Client: The target is holo-[acyl-carrier-protein] synthase from a Clostridiales bacterium: MRVGIDAVEIERIEKLYKKEGHNFLNRVFTKKEKEILIELEKVNSKQLYSKIAGKYAVKEAVYKALGDGIPYNRIETLNYNDGKPYVKIYSNDNIEIDKYDINVSITHDKVSAIAIVIIEERG

My starting antibody Fv, numbered sequentially along each chain, is: VH: EVKLDETGGGLVQPGRPMKLSCVASGFTRPLRQVNWVRQSPEKGLEWVAQIWNKDYSYETYYSDSVKGRFTISRDDSKSSVYLQMNNLRAEDMGIYYCTSNYGGNNYWGQGTLVTVSA VL: DVVMTQTPLSLPVSLGDQASISCRSSQSLLYGKNGNALHWYLQKPGQSPKLLIYKASRRFSGVPDRFSGSGSGTDFTLKISRVEAEDLGVYFCSQTLGVEETFGGGTKLEIK

Modelled complex:
Amino acid sequence: MRVGIDAVEIERIEKLYKKEGHNFLNRVFTKKEKEILIELEKVNSKQLYSKIAGKYAVKEAVYKALGDGIPYNRIETLNYNDGKPYVKIYSNDNIEIDKYDINVSITHDKVSAIAIVIIEERG
Amino acid sequence: EVKLDETGGGLVQPGRPMKLSCVASGFTRPLRQVNWVRQSPEKGLEWVAQIWNKDYSYETYYSDSVKGRFTISRDDSKSSVYLQMNNLRAEDMGIYYCTSNYGGNNYWGQGTLVTVSA
Amino acid sequence: DVVMTQTPLSLPVSLGDQASISCRSSQSLLYGKNGNALHWYLQKPGQSPKLLIYKASRRFSGVPDRFSGSGSGTDFTLKISRVEAEDLGVYFCSQTLGVEETFGGGTKLEIK
Repeated sequence: MRVGIDAVEIERIEKLYKKEGHNFLNRVFTKKEKEILIELEKVNSKQLYSKIAGKYAVKEAVYKALGDGIPYNRIETLNYNDGKPYVKIYSNDNIEIDKYDINVSITHDKVSAIAIVIIEERG
Repeated sequence: EVKLDETGGGLVQPGRPMKLSCVASGFTRPLRQVNWVRQSPEKGLEWVAQIWNKDYSYETYYSDSVKGRFTISRDDSKSSVYLQMNNLRAEDMGIYYCTSNYGGNNYWGQGTLVTVSA
Repeated sequence: DVVMTQTPLSLPVSLGDQASISCRSSQSLLYGKNGNALHWYLQKPGQSPKLLIYKASRRFSGVPDRFSGSGSGTDFTLKISRVEAEDLGVYFCSQTLGVEETFGGGTKLEIK
């Protein structure tokens, strides 16, 4: 069993996004994640940076659990209809990742997003 | 034995279609991702197409050189991945490999030769 | 597109020599904190490519420790400390930074 945890300040995300704009999104997020974030920006910009911070914290937590890791724009966090997060890995250069089930949980407070990732070998 | 086997290559005239198959044997789960990679003396190794499994919504990706002409597909009940190649050109000639990672290992088939000749 | 350039194209050696093969990318392959999306393959005559090194420096299972990979960003090197007959063939580097994998043109390791 491998575990990664990371906390990401929402204010740091806001500053980074304001500085880099969509270049930041292109470098760090998958296509589906970007679509979600761009849509959220249109309808609820107050929650945008909290959502970005959560998805970013997952990518950091995956890196901490796996080592030198996977390109961040190949680590995708989405939500089931009940709001529970799940992770997909679109990397074919990490030959070990196929062996693992990846579980994630995300929480927020006013200042930070916190993600934990638990990685276990399948069966 | 765990292995990938390509079939379906042969001689084909320019403009005609051909379908390649990749059979995955000895794998206990559907492969997460499968690629086609081709090799020619002129261009060397060239990635062609990629398909993901059901957990990834069967997403597909294509190199620009084949987009619109080639279609990658899979049938998990037959443990098979296919490459439908339409409107074949001389530059499509080469040995076609299917490749995948599984269980910490990297697998390539033995390849199937596609010859495009008038 | 990320262009991969290998040098030399041909590397004649005697058995027991050290060999060094260079791979340069048109873009940085560094991602995350320490990852490099750079891989090395060996293709022996009549065979499909076989993975040797992944993520620049990770030796694939069963690959002898005389093979080592190094480099970061745009410049990468594969070294063979003592060439053996089974090492002869064509070496390819590849990158997987995005969806599209691209390969170097190959380096033929052959007897002088």

Consultant: All the structures and binding effects here come from computation, not measurement.

Client: In the first trial, is VH S57E better, worse or the same for binding?

Consultant: About the same, by prediction. In CDR-H2, serine only grazes target K88, while glutamate forms a salt bridge with target K32. The contacts don't explain why that brings no gain, and the starting design remains the parent sequence.

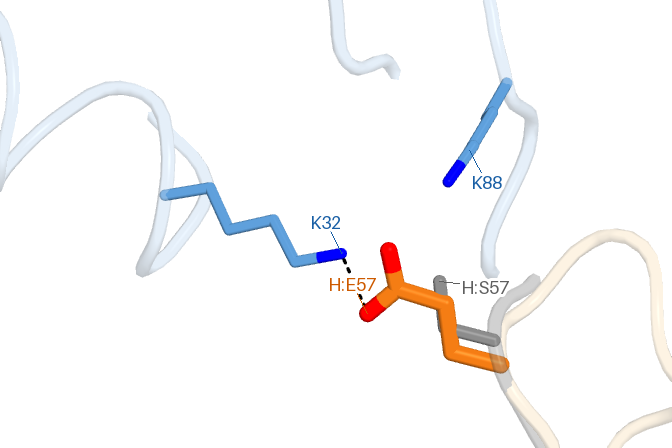
VH S57E near target K32 and K88, with the old side chain gray, the new one orange and target residues blue. In every panel, a dashed line is a polar contact in that particular model; the description keeps to bonds found in a majority of the models.

Client: How does VL A37S affect complex formation?

Consultant: It is predicted to favour it. Alanine in CDR-L1 hardly reaches target D93, but serine hydrogen-bonds to it, as VL Y31 now does too. A small hydroxyl seems well suited to this loop carboxylate. The swap joins the parent sequence.

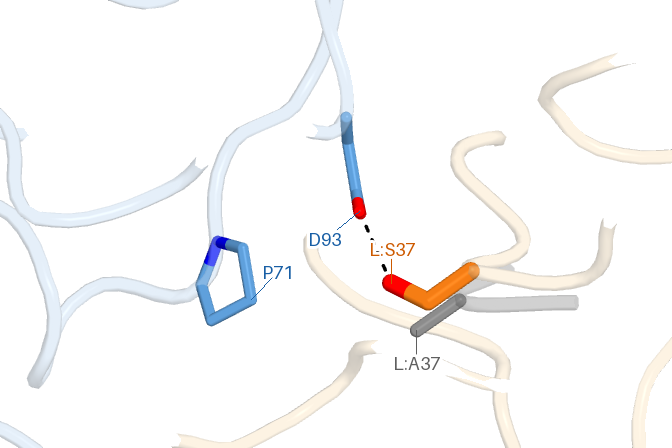
VL A37S with target P71 and D93.

Client: Do VH G103N and VL G35N together reduce affinity?

Consultant: No, predicted affinity increases. In CDR-H3, VH N103 keeps glycine's backbone hydrogen bond to target D98 and adds packing against target K99. VL 35, previously without a steady contact, now brushes target D68 and G69. This trial can't divide the credit, and both swaps carry forward.

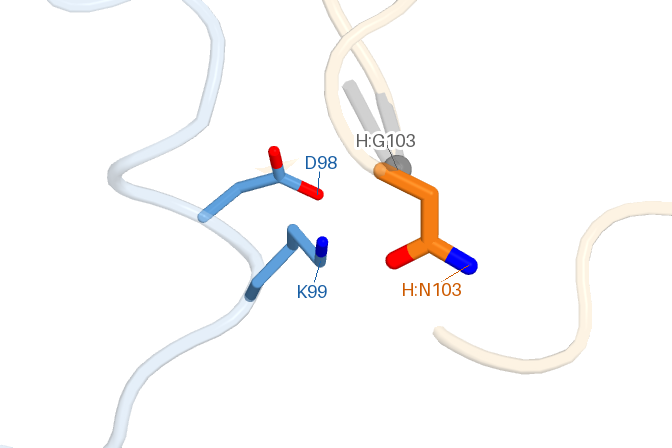
VH G103N with target D98 and K99.

Client: Rate VH R32Y with VL Y31I: helps, hurts or neutral?

Consultant: Hurts badly, in the prediction. In CDR-H1, VH R32 hydrogen-bonds to target N92 and the backbone of I89 and S91; tyrosine keeps only the I89 bond. Isoleucine at VL 31 still packs along target G69 to P71 but loses the bonds to G69 and D93. Both swaps remove hydrogen-bond donors, so either could be responsible.

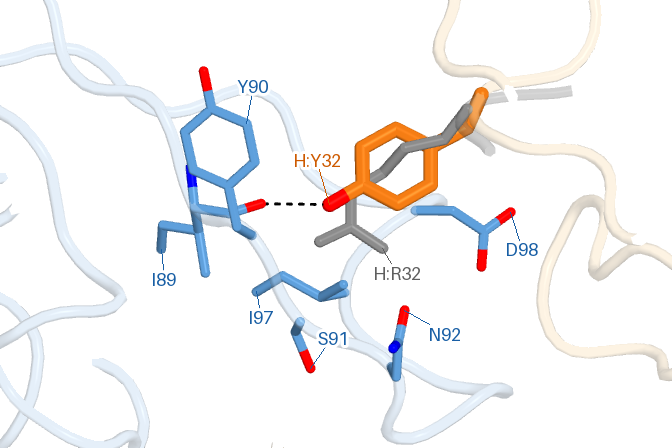
VH R32Y with target I89 to N92, I97 and D98.

Client: Could VL Y31E with VL Y54F boost binding?

Consultant: No, predicted binding falls sharply. Of tyrosine's contacts at VL 31, glutamate keeps only packing on target P71, and it brings negative charge to an acidic region. Framework position VL 54 packs against target I95 with either ring, so I suspect the glutamate more.

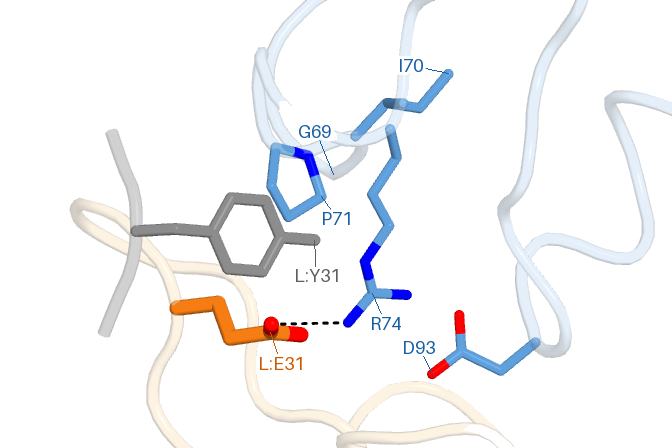
VL Y31E with target G69 to P71, R74 and D93.

Client: Is VL Y31I with VL K55I better or worse than the parent sequence?

Consultant: Far worse, as modelled. VL I31 touches only target P71. In CDR-L2, replacing VL K55 removes a salt bridge to target D68 and a hydrogen bond to the G69 backbone. Hydrocarbon side chains probably leave these polar groups poorly partnered.

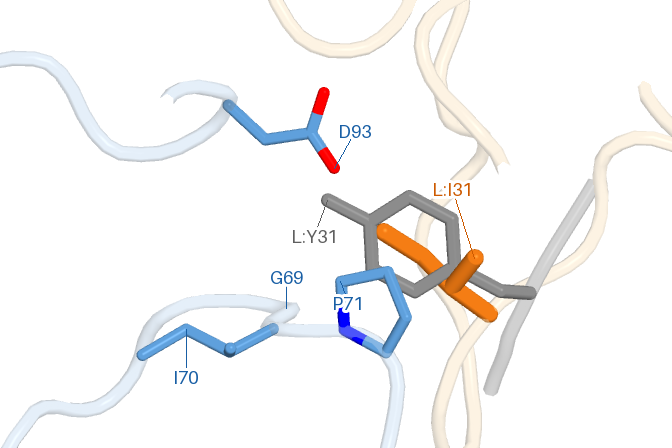
VL Y31I with target G69 to P71 and D93.

Client: What do VH Q33E and VL T96N do to complex formation?

Consultant: They are predicted to disfavour it strongly. VH 33 loses its hydrogen bond to target N92 and has no steady contact left. In CDR-L3, threonine's bond to target D93 gives way to a glancing touch from asparagine. Staying polar seems insufficient; charge and geometry probably matter too.

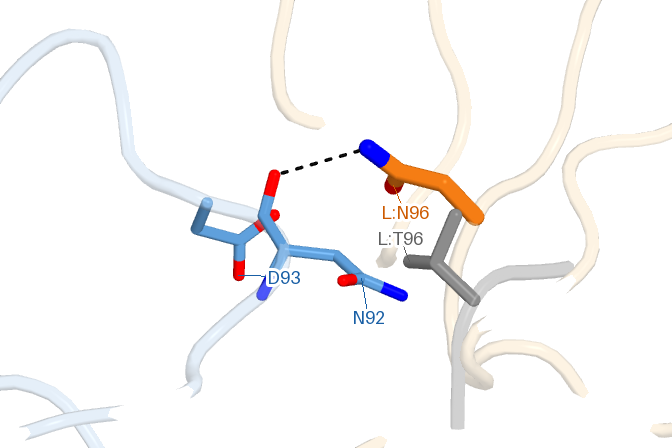
VL T96N with target N92 and D93.

Client: Does VH Y56Q reduce affinity?

Consultant: Yes, predicted affinity drops steeply. This CDR-H2 tyrosine lies against target K88, I89 and Y90 and hydrogen-bonds to the I89 backbone. Glutamine gains a bond to target Y90 but loses I89 entirely. A broad ring with a hydroxyl seems to fit this strand better.

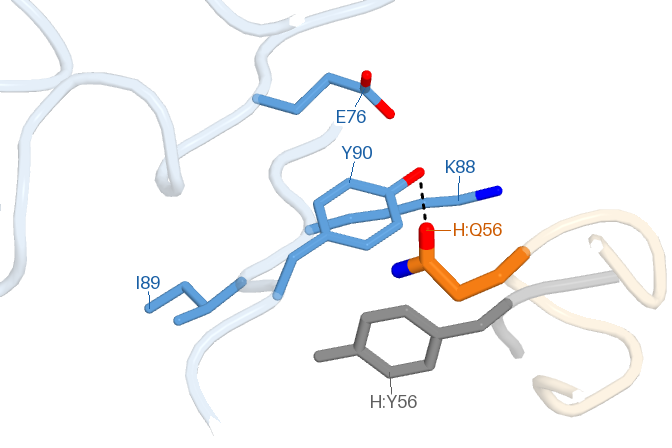
VH Y56Q with target E76 and K88 to Y90.

Client: How would you rate VL K33N?

Consultant: Roughly neutral, by prediction. In the current pose, neither side chain has a steady target contact, so there is probably little to lose. The parent sequence keeps lysine.

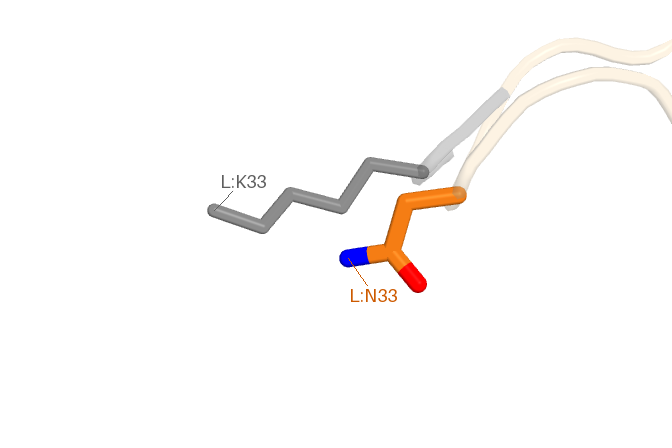
VL K33N, with no target residue close enough to draw.

Client: Could VH N101M with VL S37F strengthen binding?

Consultant: No, computed binding is much weaker. At VH 101, methionine keeps asparagine's packing on target I95 and adds N94. At VL 37, phenylalanine trades the hydrogen bond to target D93 for packing on P71. Losing that bond may be the cost, though neither swap is isolated.

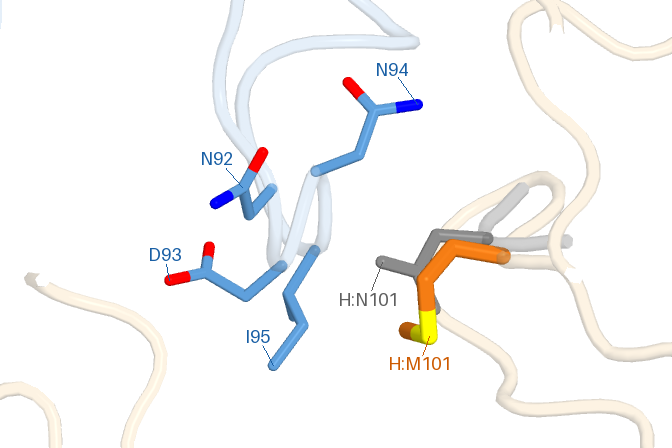
VH N101M with target N92 to I95.

Client: Is VH Y56F with VL Y31F better, worse or the same?

Consultant: The prediction is far worse. Without their hydroxyls, VH 56 loses its hydrogen bond to target I89, and VL 31 its bonds to target G69 and D93. The pose shifts, leaving VH F56 against target Y86 and K88. At least one hydroxyl appears to help hold the binder in place.

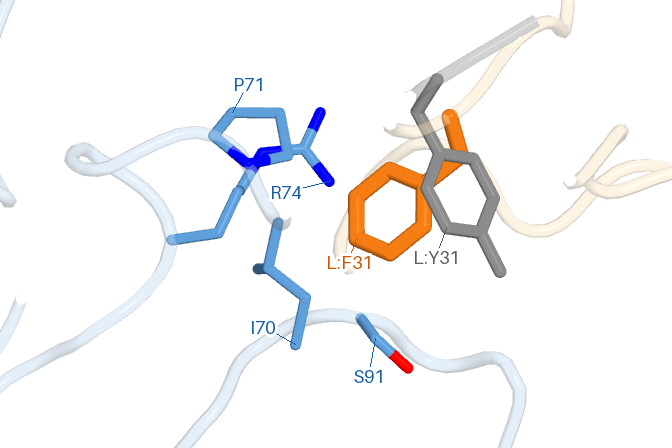
VL Y31F with target I70, P71, R74 and S91, the old binder overlaid on the new pose.

Client: Predict the effect of VH Y102W with VL R58N on complex formation.

Consultant: It is predicted to be disfavoured. Either ring at VH 102 merely skims target D98. VL R58 has a salt bridge to target D68, whereas asparagine makes no steady contact. The lost charge pair is the likelier cause.

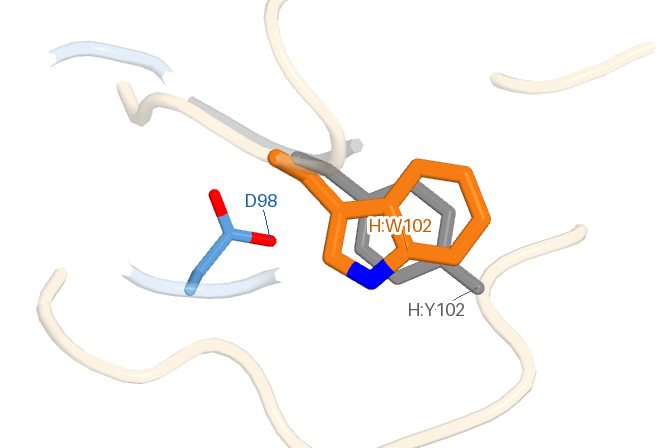
VH Y102W with target D98.

Client: Do VH Q33N and VL T96S lower affinity?

Consultant: No, modelled affinity rises. VH 33 keeps its hydrogen bond to target N92, and VL 96 its bond to target D93, while VH N101 regains a bond to the N92 backbone. Smaller versions of the same amide and hydroxyl may let this loop settle more comfortably. Both swaps enter the parent sequence.

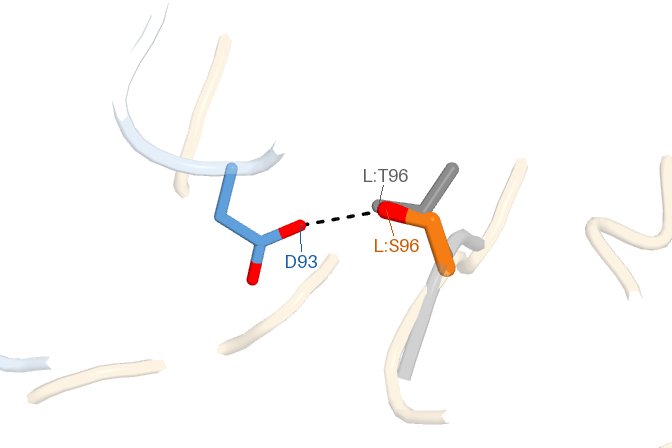
VL T96S with target D93.

Client: Does VH N101W with VH Y102G help or hurt?

Consultant: It is predicted to hurt greatly. Tryptophan spreads over target N92, D93 and I95 but gives up asparagine's bond to the N92 backbone. Glycine, like tyrosine, makes only faint contact. Added bulk or a looser CDR-H3 could be responsible.

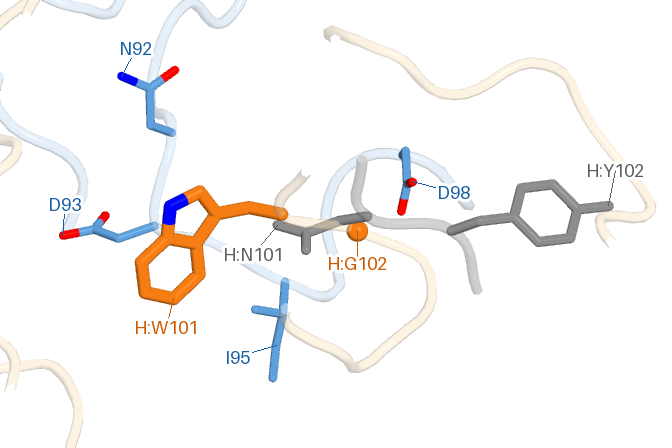
VH N101W and Y102G with target N92, D93, I95 and D98.

Client: Could reverting with VH N103G boost binding?

Consultant: No, predicted binding stays about level. Packing on target K99 disappears, but the bond to target D98 survives because it uses the binder's backbone. That hints that VL G35N mattered more in their joint trial. The parent sequence retains asparagine.

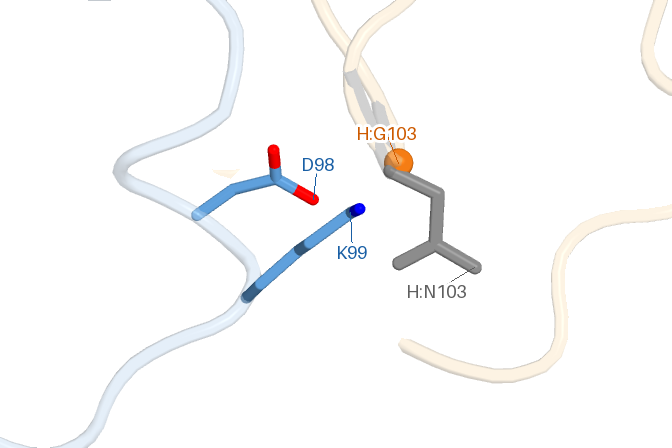
VH N103G with target D98 and K99.

Client: How does VH W52L with VH E59I compare with the parent sequence?

Consultant: Far worse, by prediction. Leucine still packs on target Y90, as tryptophan does. VH E59, however, has salt bridges to target K32 and K88 and a hydrogen bond to Y90, all lost with isoleucine. This basic patch probably wants an acid, though the smaller leucine may also cost something.

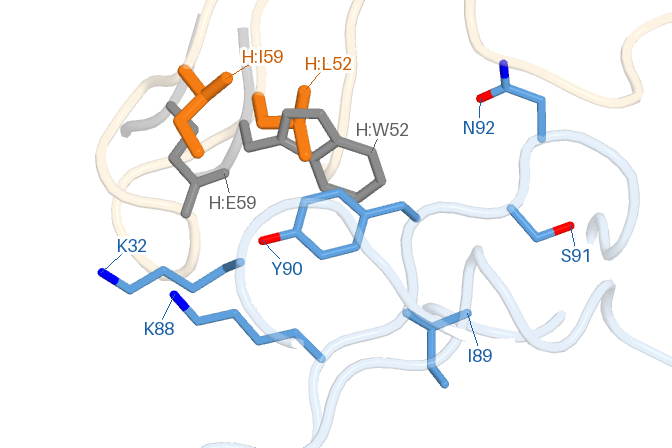
VH E59I and W52L with target K32 and K88 to N92.

Client: What does VH R32F do to complex formation?

Consultant: It is predicted to disfavour it heavily. Arginine bonds to target I89, S91 and N92 and packs against I97 and D98; phenylalanine holds none of these. As with tyrosine earlier, a ring seems unable to replace a long, flexible side chain with several donors.

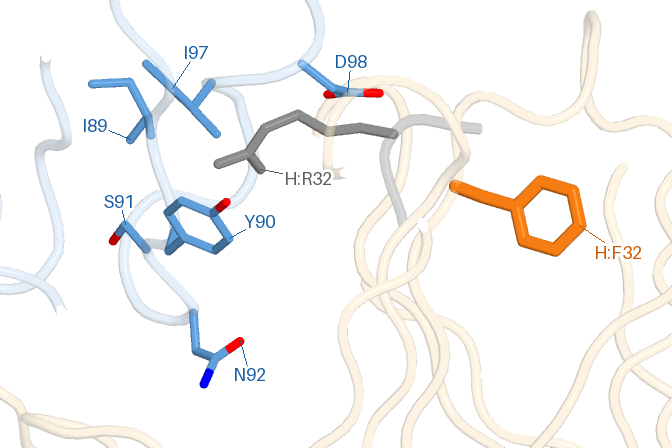
VH R32F with target I89 to N92, I97 and D98.

Client: Which design comes out best, and what does this target want?

Consultant: The best carries VH Q33N and G103N with VL G35N, A37S and T96S. It has a confidently modelled interface and is predicted to bind far better than the start: VH: EVKLDETGGGLVQPGRPMKLSCVASGFTRPLRNVNWVRQSPEKGLEWVAQIWNKDYSYETYYSDSVKGRFTISRDDSKSSVYLQMNNLRAEDMGIYYCTSNYNGNNYWGQGTLVTVSA VL: DVVMTQTPLSLPVSLGDQASISCRSSQSLLYGKNNNSLHWYLQKPGQSPKLLIYKASRRFSGVPDRFSGSGSGTDFTLKISRVEAEDLGVYFCSQSLGVEETFGGGTKLEIK

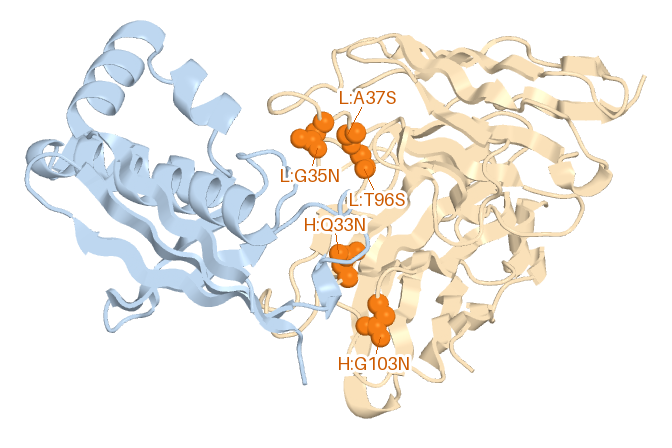
The final complex, target pale blue and binder pale orange, with side chains that differ from the start as orange spheres.

The predictions favour compact polar partners for the target's N92 and D93 loop: asparagine at VH 33 and 101, and serine at VL 37 and 96, alongside VL H39. They favour arginine at VH 32 and tyrosine at VH 56 for reaching the target backbone around I89, and tyrosine at VL 31 against target G69 to P71. Charges do best matched, with VH E59 facing target K32 and K88, and VL K55 and R58 facing target D68.

They argue against removing those hydroxyls or charges, or putting bulky hydrophobic residues beside target N92 and D93. The evidence is firmest at VH 32, VH 56 and VL 37, where single swaps isolate the effect; the other preferences rest on paired swaps and modelled contacts.